A minibinder for a caspase family protein: mutations and their predicted effects

Target, a caspase family protein from Salmonella enterica (possibly one domain of it): MRIALIVGINYYEHGGSLHGCVNDAHEVKAVLERHDGGAVNFDCRLLTGTGPTDRVNRGELKDQIEQLFKTDADIALFYFAGHGHIEATGALLQIVGGDKLIIPFC
Starting binder, a minibinder of 71 residues: MKNKKIIAFFNFHYFIDEDGNPDDKDEMRIPIIIINGKIKYDKPSKYDDDISARKKMIKELKDIVDEEINQ

The binder's first strand, residues 5 to 12, runs beside the target strand that holds Ile75 to Phe80, and the two pair backbone to backbone. From that strand, binder Phe9 and Phe12 reach target Phe80, Ile86 and Leu93. The binder's helix lies over a target helix, where binder Ile58 and Leu61 meet Val28 and binder Arg54 forms a salt bridge with Asp24. The site is thus greasy at its center, with target acids such as Asp24, Glu27 and Asp74 around it. Every structure here, and every gain, loss or tie, is a computational estimate rather than a measurement, and whether any of these designs really binds is unknown.

The first candidate has tyrosine in place of Phe10, in the first strand. Phe10 lies against target Asp24 and Tyr79, and its backbone pairs with Phe80. The mutation is predicted to leave binding about the same, so the starting design remains the incumbent. Tyr10 keeps Tyr79 and the backbone pairing but loses Asp24. The two side chains are both aromatic and similar in size, which probably explains the small effect.

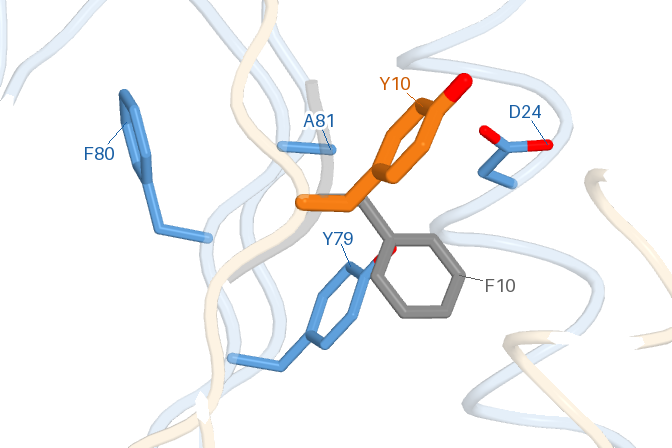
Tyrosine in place of binder Phe10, near target Asp24, Tyr79, Phe80 and Ala81, with the old side chain in gray, the new one in orange and the target's residues in blue. Only one of the repeated predictions is pictured each time, with dashes for its possible hydrogen bonds; the description keeps to bonds found in a majority of the models.

Next comes glutamate in place of Ile39, a loop residue that makes no lasting contact with the target. This candidate ranks better than the incumbent and replaces it. Glu39 does not touch the target either, but the binder settles differently: the Lys4 side chain now hydrogen-bonds the backbone of target Leu68, Phe69 and Thr71, while backbone bonds from Asn3 and Lys4 to the Ala73–Asp74 loop disappear. The contacts do not show why this should help.

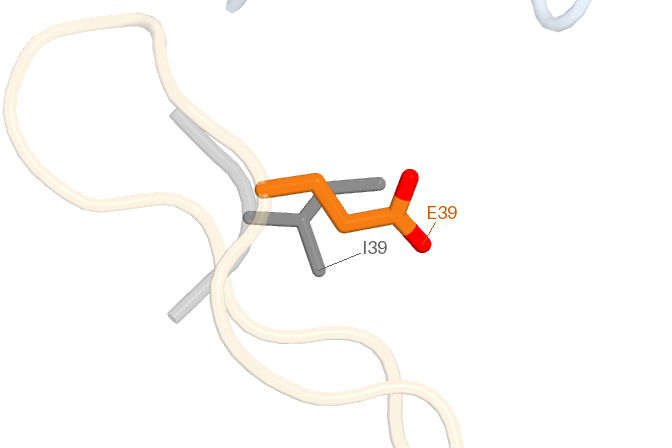
Glutamate in place of binder Ile39, with no target residue close enough to be drawn.

Two first-strand mutations follow together: aspartate in place of Ile7 and methionine in place of Phe12. Ile7 sits on target Ile75 and Leu77 and pairs with the backbone of Ala76 and Phe78; Phe12 fills a space beside Phe80, Gly84, Leu92 and Gln94. The pair is predicted to impair binding, and the incumbent stays. Asp7 loses its strand pairing and meets only Phe69, while Met12 just grazes Gly82, His83 and Gly84. A charge placed among greasy residues is a likely part of the problem, but the two mutations cannot be separated.

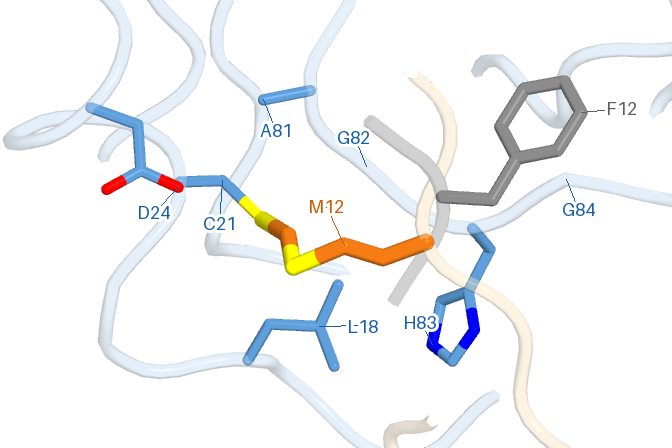
Methionine in place of binder Phe12, near target Leu18, Cys21, Asp24, Ala81, Gly82, His83 and Gly84.

On the helix, another candidate carries threonine in place of Arg54 and phenylalanine in place of Leu61. Arg54 bridges to target Asp24 and also touches Glu27; Leu61 leans on Val28. Binding is predicted to be essentially unchanged, so neither mutation is kept. Thr54 still hydrogen-bonds Asp24, though without the salt bridge, and Phe61 spreads over Val28, Val31, Leu32, Leu77 and Tyr79. The larger greasy surface may offset the lost charge pairing.

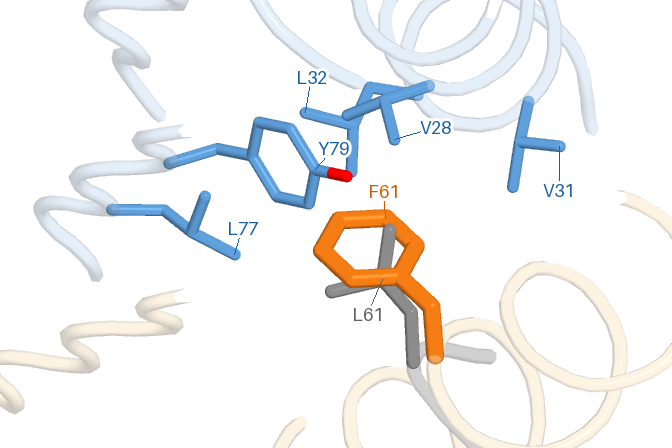
Phenylalanine in place of binder Leu61, near target Val28, Val31, Leu32, Leu77 and Tyr79.

Also on the helix, tyrosine in place of Met57 changes a residue that touches target Asp24, Val28 and Tyr79. The candidate comes out level with the incumbent, which is retained. Tyr57 itself makes no lasting contact. Elsewhere, binder Tyr47 gains a hydrogen bond to Asp24 while Arg29 loses its salt bridge to the same residue, so gains and losses may roughly cancel.

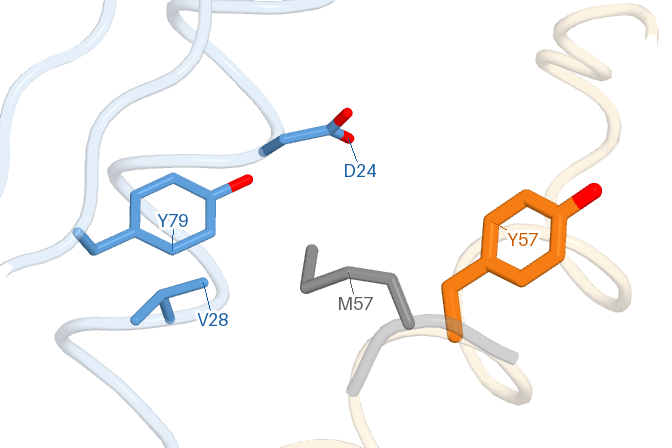
Tyrosine in place of binder Met57, near target Asp24, Val28 and Tyr79.

The following candidate has leucine in place of Phe15, in the second strand, and leucine in place of Ile69, near the end of the helix. Phe15 rests on target Ser17 and Leu18, and Ile69 on Arg2. The prediction is weaker binding, and the incumbent stands. Leu15 still reaches Leu18, along with Gly16 and His83, and Leu69 keeps Arg2 and adds Ile75. These contacts do not account for the drop, though the loss of an aromatic ring at position 15 may contribute.

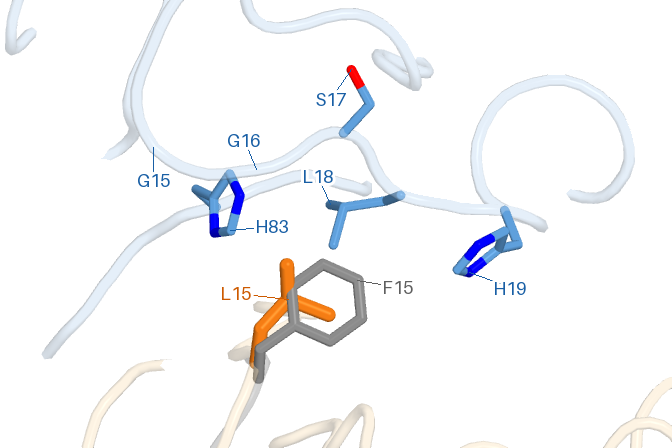
Leucine in place of binder Phe15, near target Gly15, Gly16, Ser17, Leu18, His19 and His83.

Proline in place of Asn3 is now paired with serine in place of Tyr14. Asn3 only brushes target Asp74; the Tyr14 side chain hydrogen-bonds the backbone of Gly84 and His85. Together they are predicted to improve binding, and both are carried forward. Pro3 sits against Phe69 and Ala76, and Ser14 pairs with Gly84 through its backbone. Lys4 also regains a backbone bond with Ala73. Proline's greasy ring plausibly suits Phe69, but the gain belongs to the pair.

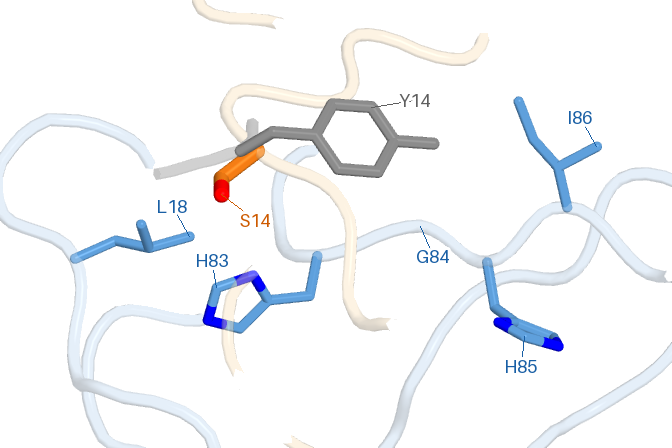
Serine in place of binder Tyr14, near target Leu18, His83, Gly84, His85 and Ile86.

Four mutations arrive at once: phenylalanine in place of Met1, tyrosine in place of Lys2, valine in place of Phe10 and valine in place of Ile69. Met1 touches target Asp72, Lys2 skims the loop from Phe69 to Ala73, Phe10 now lies among Phe78, Phe80, Ile103 and Phe105, and Ile69 meets Arg2. The candidate ranks worse, and none is kept. Positions 1, 2 and 69 hold nearly the same contacts, whereas Val10 retains only Ile103. Valine may be too small there, though the set was tested only as a whole.

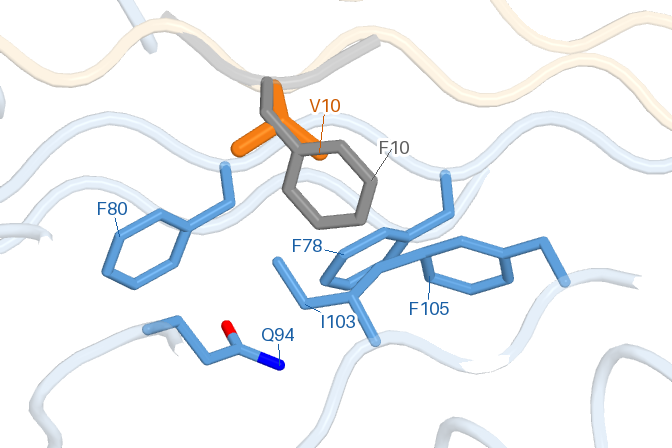
Valine in place of binder Phe10, near target Phe78, Phe80, Gln94, Ile103 and Phe105.

Isoleucine in place of Pro3 comes with tyrosine in place of Phe15. Pro3 covers target Phe69 and Ala76; Phe15 now sits by Gly84, His85 and Ile86. Binding is predicted to suffer, leaving the incumbent in place. Ile3 has no lasting contact, and Tyr15 merely skims Leu18 and His83. The added hydroxyl may fit poorly beside Ile86, but the loss cannot be assigned to either mutation.

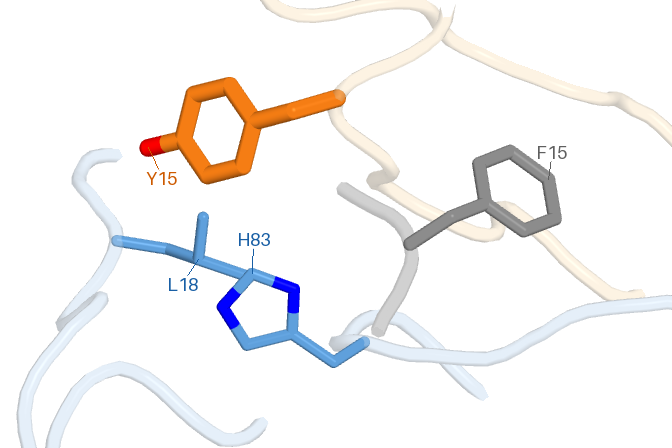
Tyrosine in place of binder Phe15, near target Leu18 and His83, with the old binder laid onto the new pose.

Two lysines come next, one in place of Ala8 in the first strand and one in place of Glu18 in a loop. Ala8 touches target Phe105; Glu18 hydrogen-bonds His85 and forms a salt bridge with Lys100. The candidate ranks about equal to the incumbent, which does not change. The Lys8 side chain reaches the backbone of Pro104 and Phe105 and lies along Phe69 and Ile103, while Lys18 keeps only glancing contacts. New bonds at position 8 may compensate for the lost salt bridge.

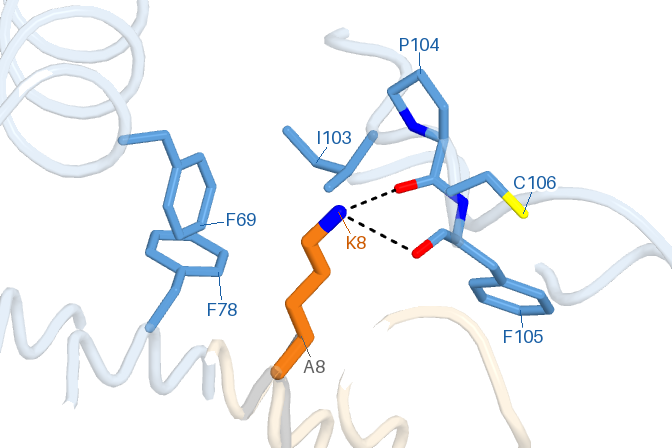
Lysine in place of binder Ala8, near target Phe69, Phe78, Ile103, Pro104, Phe105 and Cys106.

Lysine in place of Glu18 appears again, this time with isoleucine in place of Phe10. Phe10 contacts target Phe78, Phe80, Ile103 and Phe105, and Glu18 has the bonds to His85 and Lys100 just described. This candidate is predicted to bind better and becomes the incumbent. Ile10 keeps Phe78, Phe80 and Phe105, Lys18 only grazes His85, and binder Glu27 now bonds the backbone of His19 and Gly20. Isoleucine seems large and greasy enough for this pocket, but its share of the gain is not isolated.

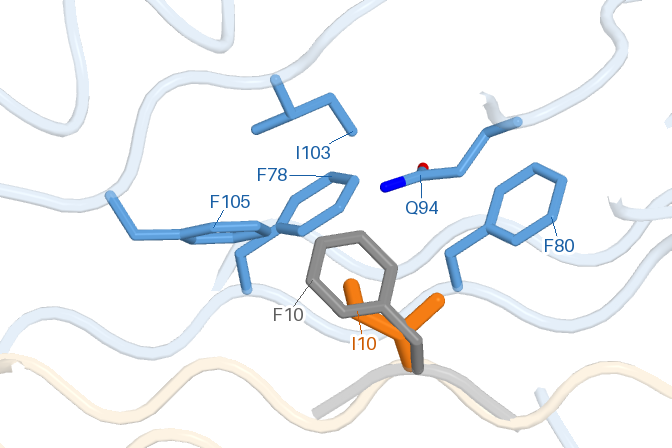
Isoleucine in place of binder Phe10, near target Phe78, Phe80, Gln94, Ile103 and Phe105.

The next set is asparagine in place of Pro3, phenylalanine in place of Glu27, serine in place of Asp50 and leucine in place of Ile58. Pro3 covers target Phe69 and Ala76, Glu27 holds the His19–Gly20 backbone, Asp50 sits near the like-charged Asp24, and Ile58 lies on Glu27, Val28 and Val31. Binding is predicted to be much weaker, and all four are dropped. Asn3 only brushes Asp74, Phe27 and Ser50 have no lasting contact, and Leu58 keeps Glu27 and Val28. Losing proline's greasy contact is one plausible cause among several.

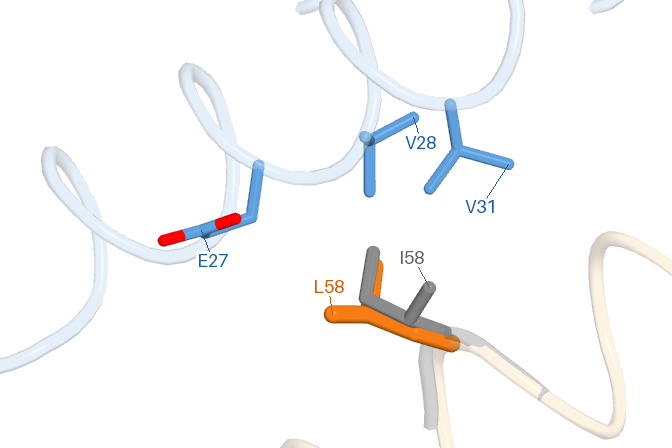
Leucine in place of binder Ile58, near target Glu27, Val28 and Val31.

Another foursome has histidine in place of Lys4, methionine in place of His13, glutamate in place of Ile16 and asparagine in place of Lys18. Lys4 forms a salt bridge with target Asp74; His13 hydrogen-bonds Asp24 and nestles by Leu18, Gly20 and Cys21; Ile16 touches His83 and Ile95; Lys18 grazes His85. The candidate falls behind the incumbent. His4 loses the salt bridge, Met13 loses the bond to Asp24, and neither Glu16 nor Asn18 holds the target. A charge in place of greasy Ile16 probably hurts, though the four are not separable.

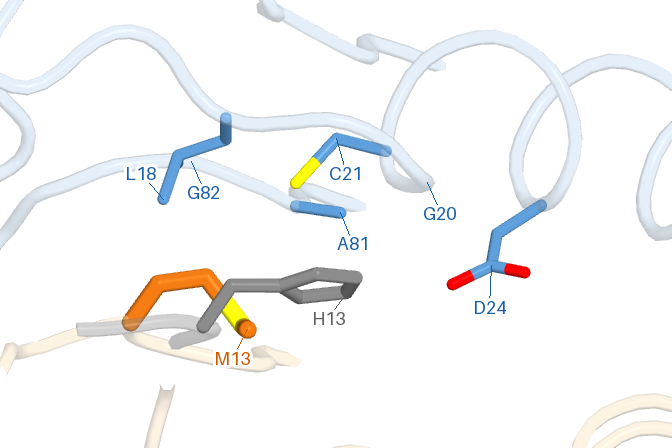
Methionine in place of binder His13, near target Leu18, Gly20, Cys21, Asp24, Ala81 and Gly82.

Leucine in place of Pro3, leucine in place of Ala8, asparagine in place of His13 and asparagine in place of Tyr47 form the next candidate. Pro3 and His13 have the contacts already described, Ala8 touches target Phe105, and Tyr47 skims Gly20. It ranks far worse, so the incumbent holds. The binder shifts: Leu3 only brushes Asp74, and Asn13 keeps its backbone bond to Gly82 but not the bond to Asp24. Leu8 gains Phe69, Phe78 and Ile103, so extra greasy contact at position 8 does not rescue the set.

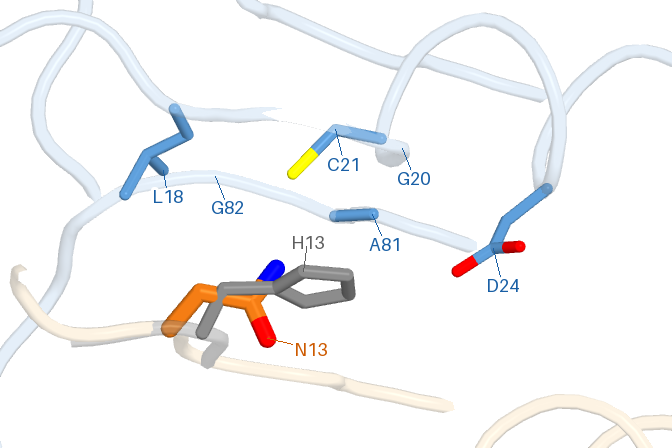
Asparagine in place of binder His13, near target Leu18, Gly20, Cys21, Asp24, Ala81 and Gly82.

Lysine in place of Ala8 returns, joined by leucine in place of Ile58. Ala8 touches target Phe105, and Ile58 rests on Glu27, Val28 and Val31. No real change in binding is predicted, and the incumbent is kept. Lys8 lies along Phe69 and Ile103 and its side chain bonds the Pro104 backbone; Leu58 preserves every contact of Ile58, as expected of two greasy side chains of equal size.

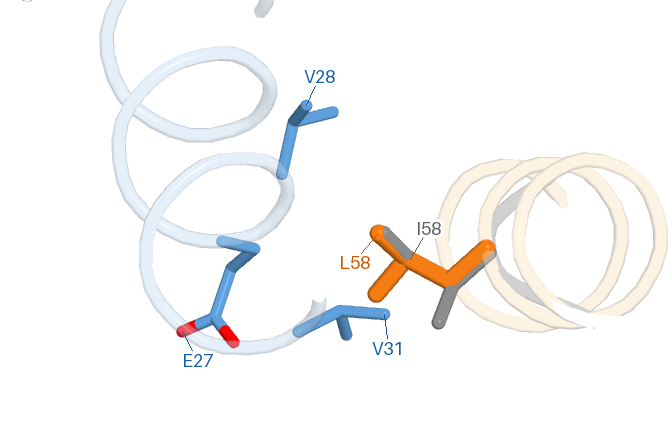
Leucine in place of binder Ile58, near target Glu27, Val28 and Val31.

Those same two mutations are then combined with asparagine in place of Glu27 and lysine in place of Asp48. Glu27 touches target Leu18 and bonds the backbone of His19 and Gly20; Asp48 has no lasting contact. The foursome is predicted to improve binding and becomes the incumbent. Lys8 again reaches Phe69 and the Pro104 backbone, while Asn27 and Lys48 touch nothing lasting. Since Lys8 and Leu58 alone made no difference, the gain seems to depend on Asn27, Lys48 or both. Less negative charge near an acidic site may help, but the contacts do not prove it.

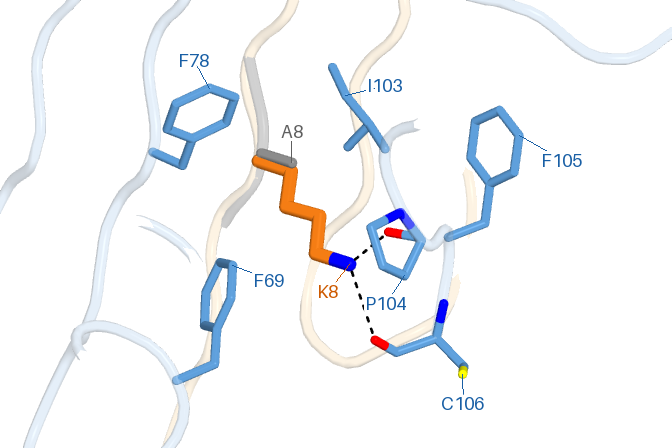
Lysine in place of binder Ala8, near target Phe69, Phe78, Ile103, Pro104, Phe105 and Cys106.

One more candidate combines proline in place of Lys2, aspartate in place of Phe9, aspartate in place of Asn11 and threonine in place of Asp50. Lys2 skims the target's Phe69–Ala73 loop, Phe9 and Asn11 pair with the target strand and touch Tyr79, and Asp50 grazes Gly20. Predicted binding drops sharply, and the incumbent survives. Both aspartates keep the strand pairing and Tyr79, but Asp11 lies close to target Asp24, where like charges should repel. That may be part of the cause.

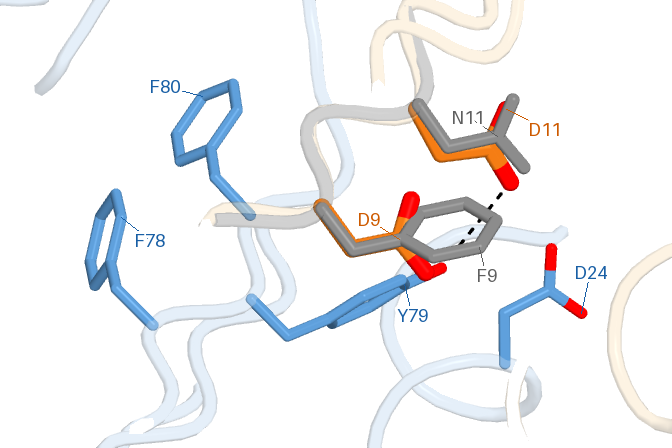
Aspartate in place of binder Asn11 and of binder Phe9, near target Asp24, Phe78, Tyr79 and Phe80.

The overall best is therefore the candidate that brought in Lys8, Asn27, Lys48 and Leu58, and it is predicted to bind far better than the starting design.
Final binder: MKPKKIIKFINFHSFIDKDGNPDDKDNMRIPIIIINGKEKYDKPSKYKDDISARKKMLKELKDIVDEEINQ

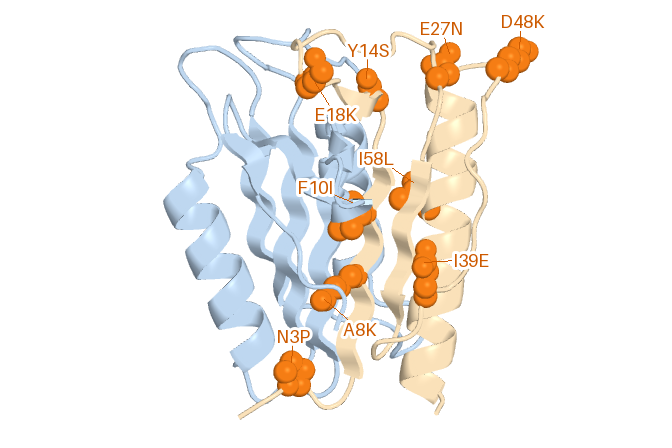
The whole final complex, with the target in pale blue, the binder in pale orange and the side chains that differ from the start as orange spheres.

What the predictions favor is a binder strand paired with target residues Asp74 to Phe80, with greasy side chains where it meets the core. Positions 7, 10 and 12 carry much of this: isoleucine at 7, isoleucine at 10 and phenylalanine at 12, next to target Ile75, Leu77, Phe78 and Phe80. Position 3 favors proline against Phe69 and Ala76; isoleucine, asparagine and leucine there all belong to sets that rank worse. Position 8 tolerates lysine, which reaches the Pro104 backbone. In the second strand, phenylalanine at 15 and isoleucine at 16 look worth keeping.

Around the rim, charge and polarity matter more. Lys4 pairs with target Asp74, Arg54 with Asp24, and His13 also bonds Asp24, although threonine at 54 costs nothing when phenylalanine sits at 61. On the helix, greasy residues at 58 and 61 suit target Val28, and isoleucine and leucine look interchangeable at 58.

The clearest thing to avoid is an acid in the strands: aspartate at 7, 9 or 11 and glutamate at 16 all occur in sets predicted to bind worse. Those mutations came in company, so each is a caution rather than a proven fault. The gains linked to positions 27, 39 and 48 come without lasting contacts in the final design, a reminder that contacts alone do not explain every prediction.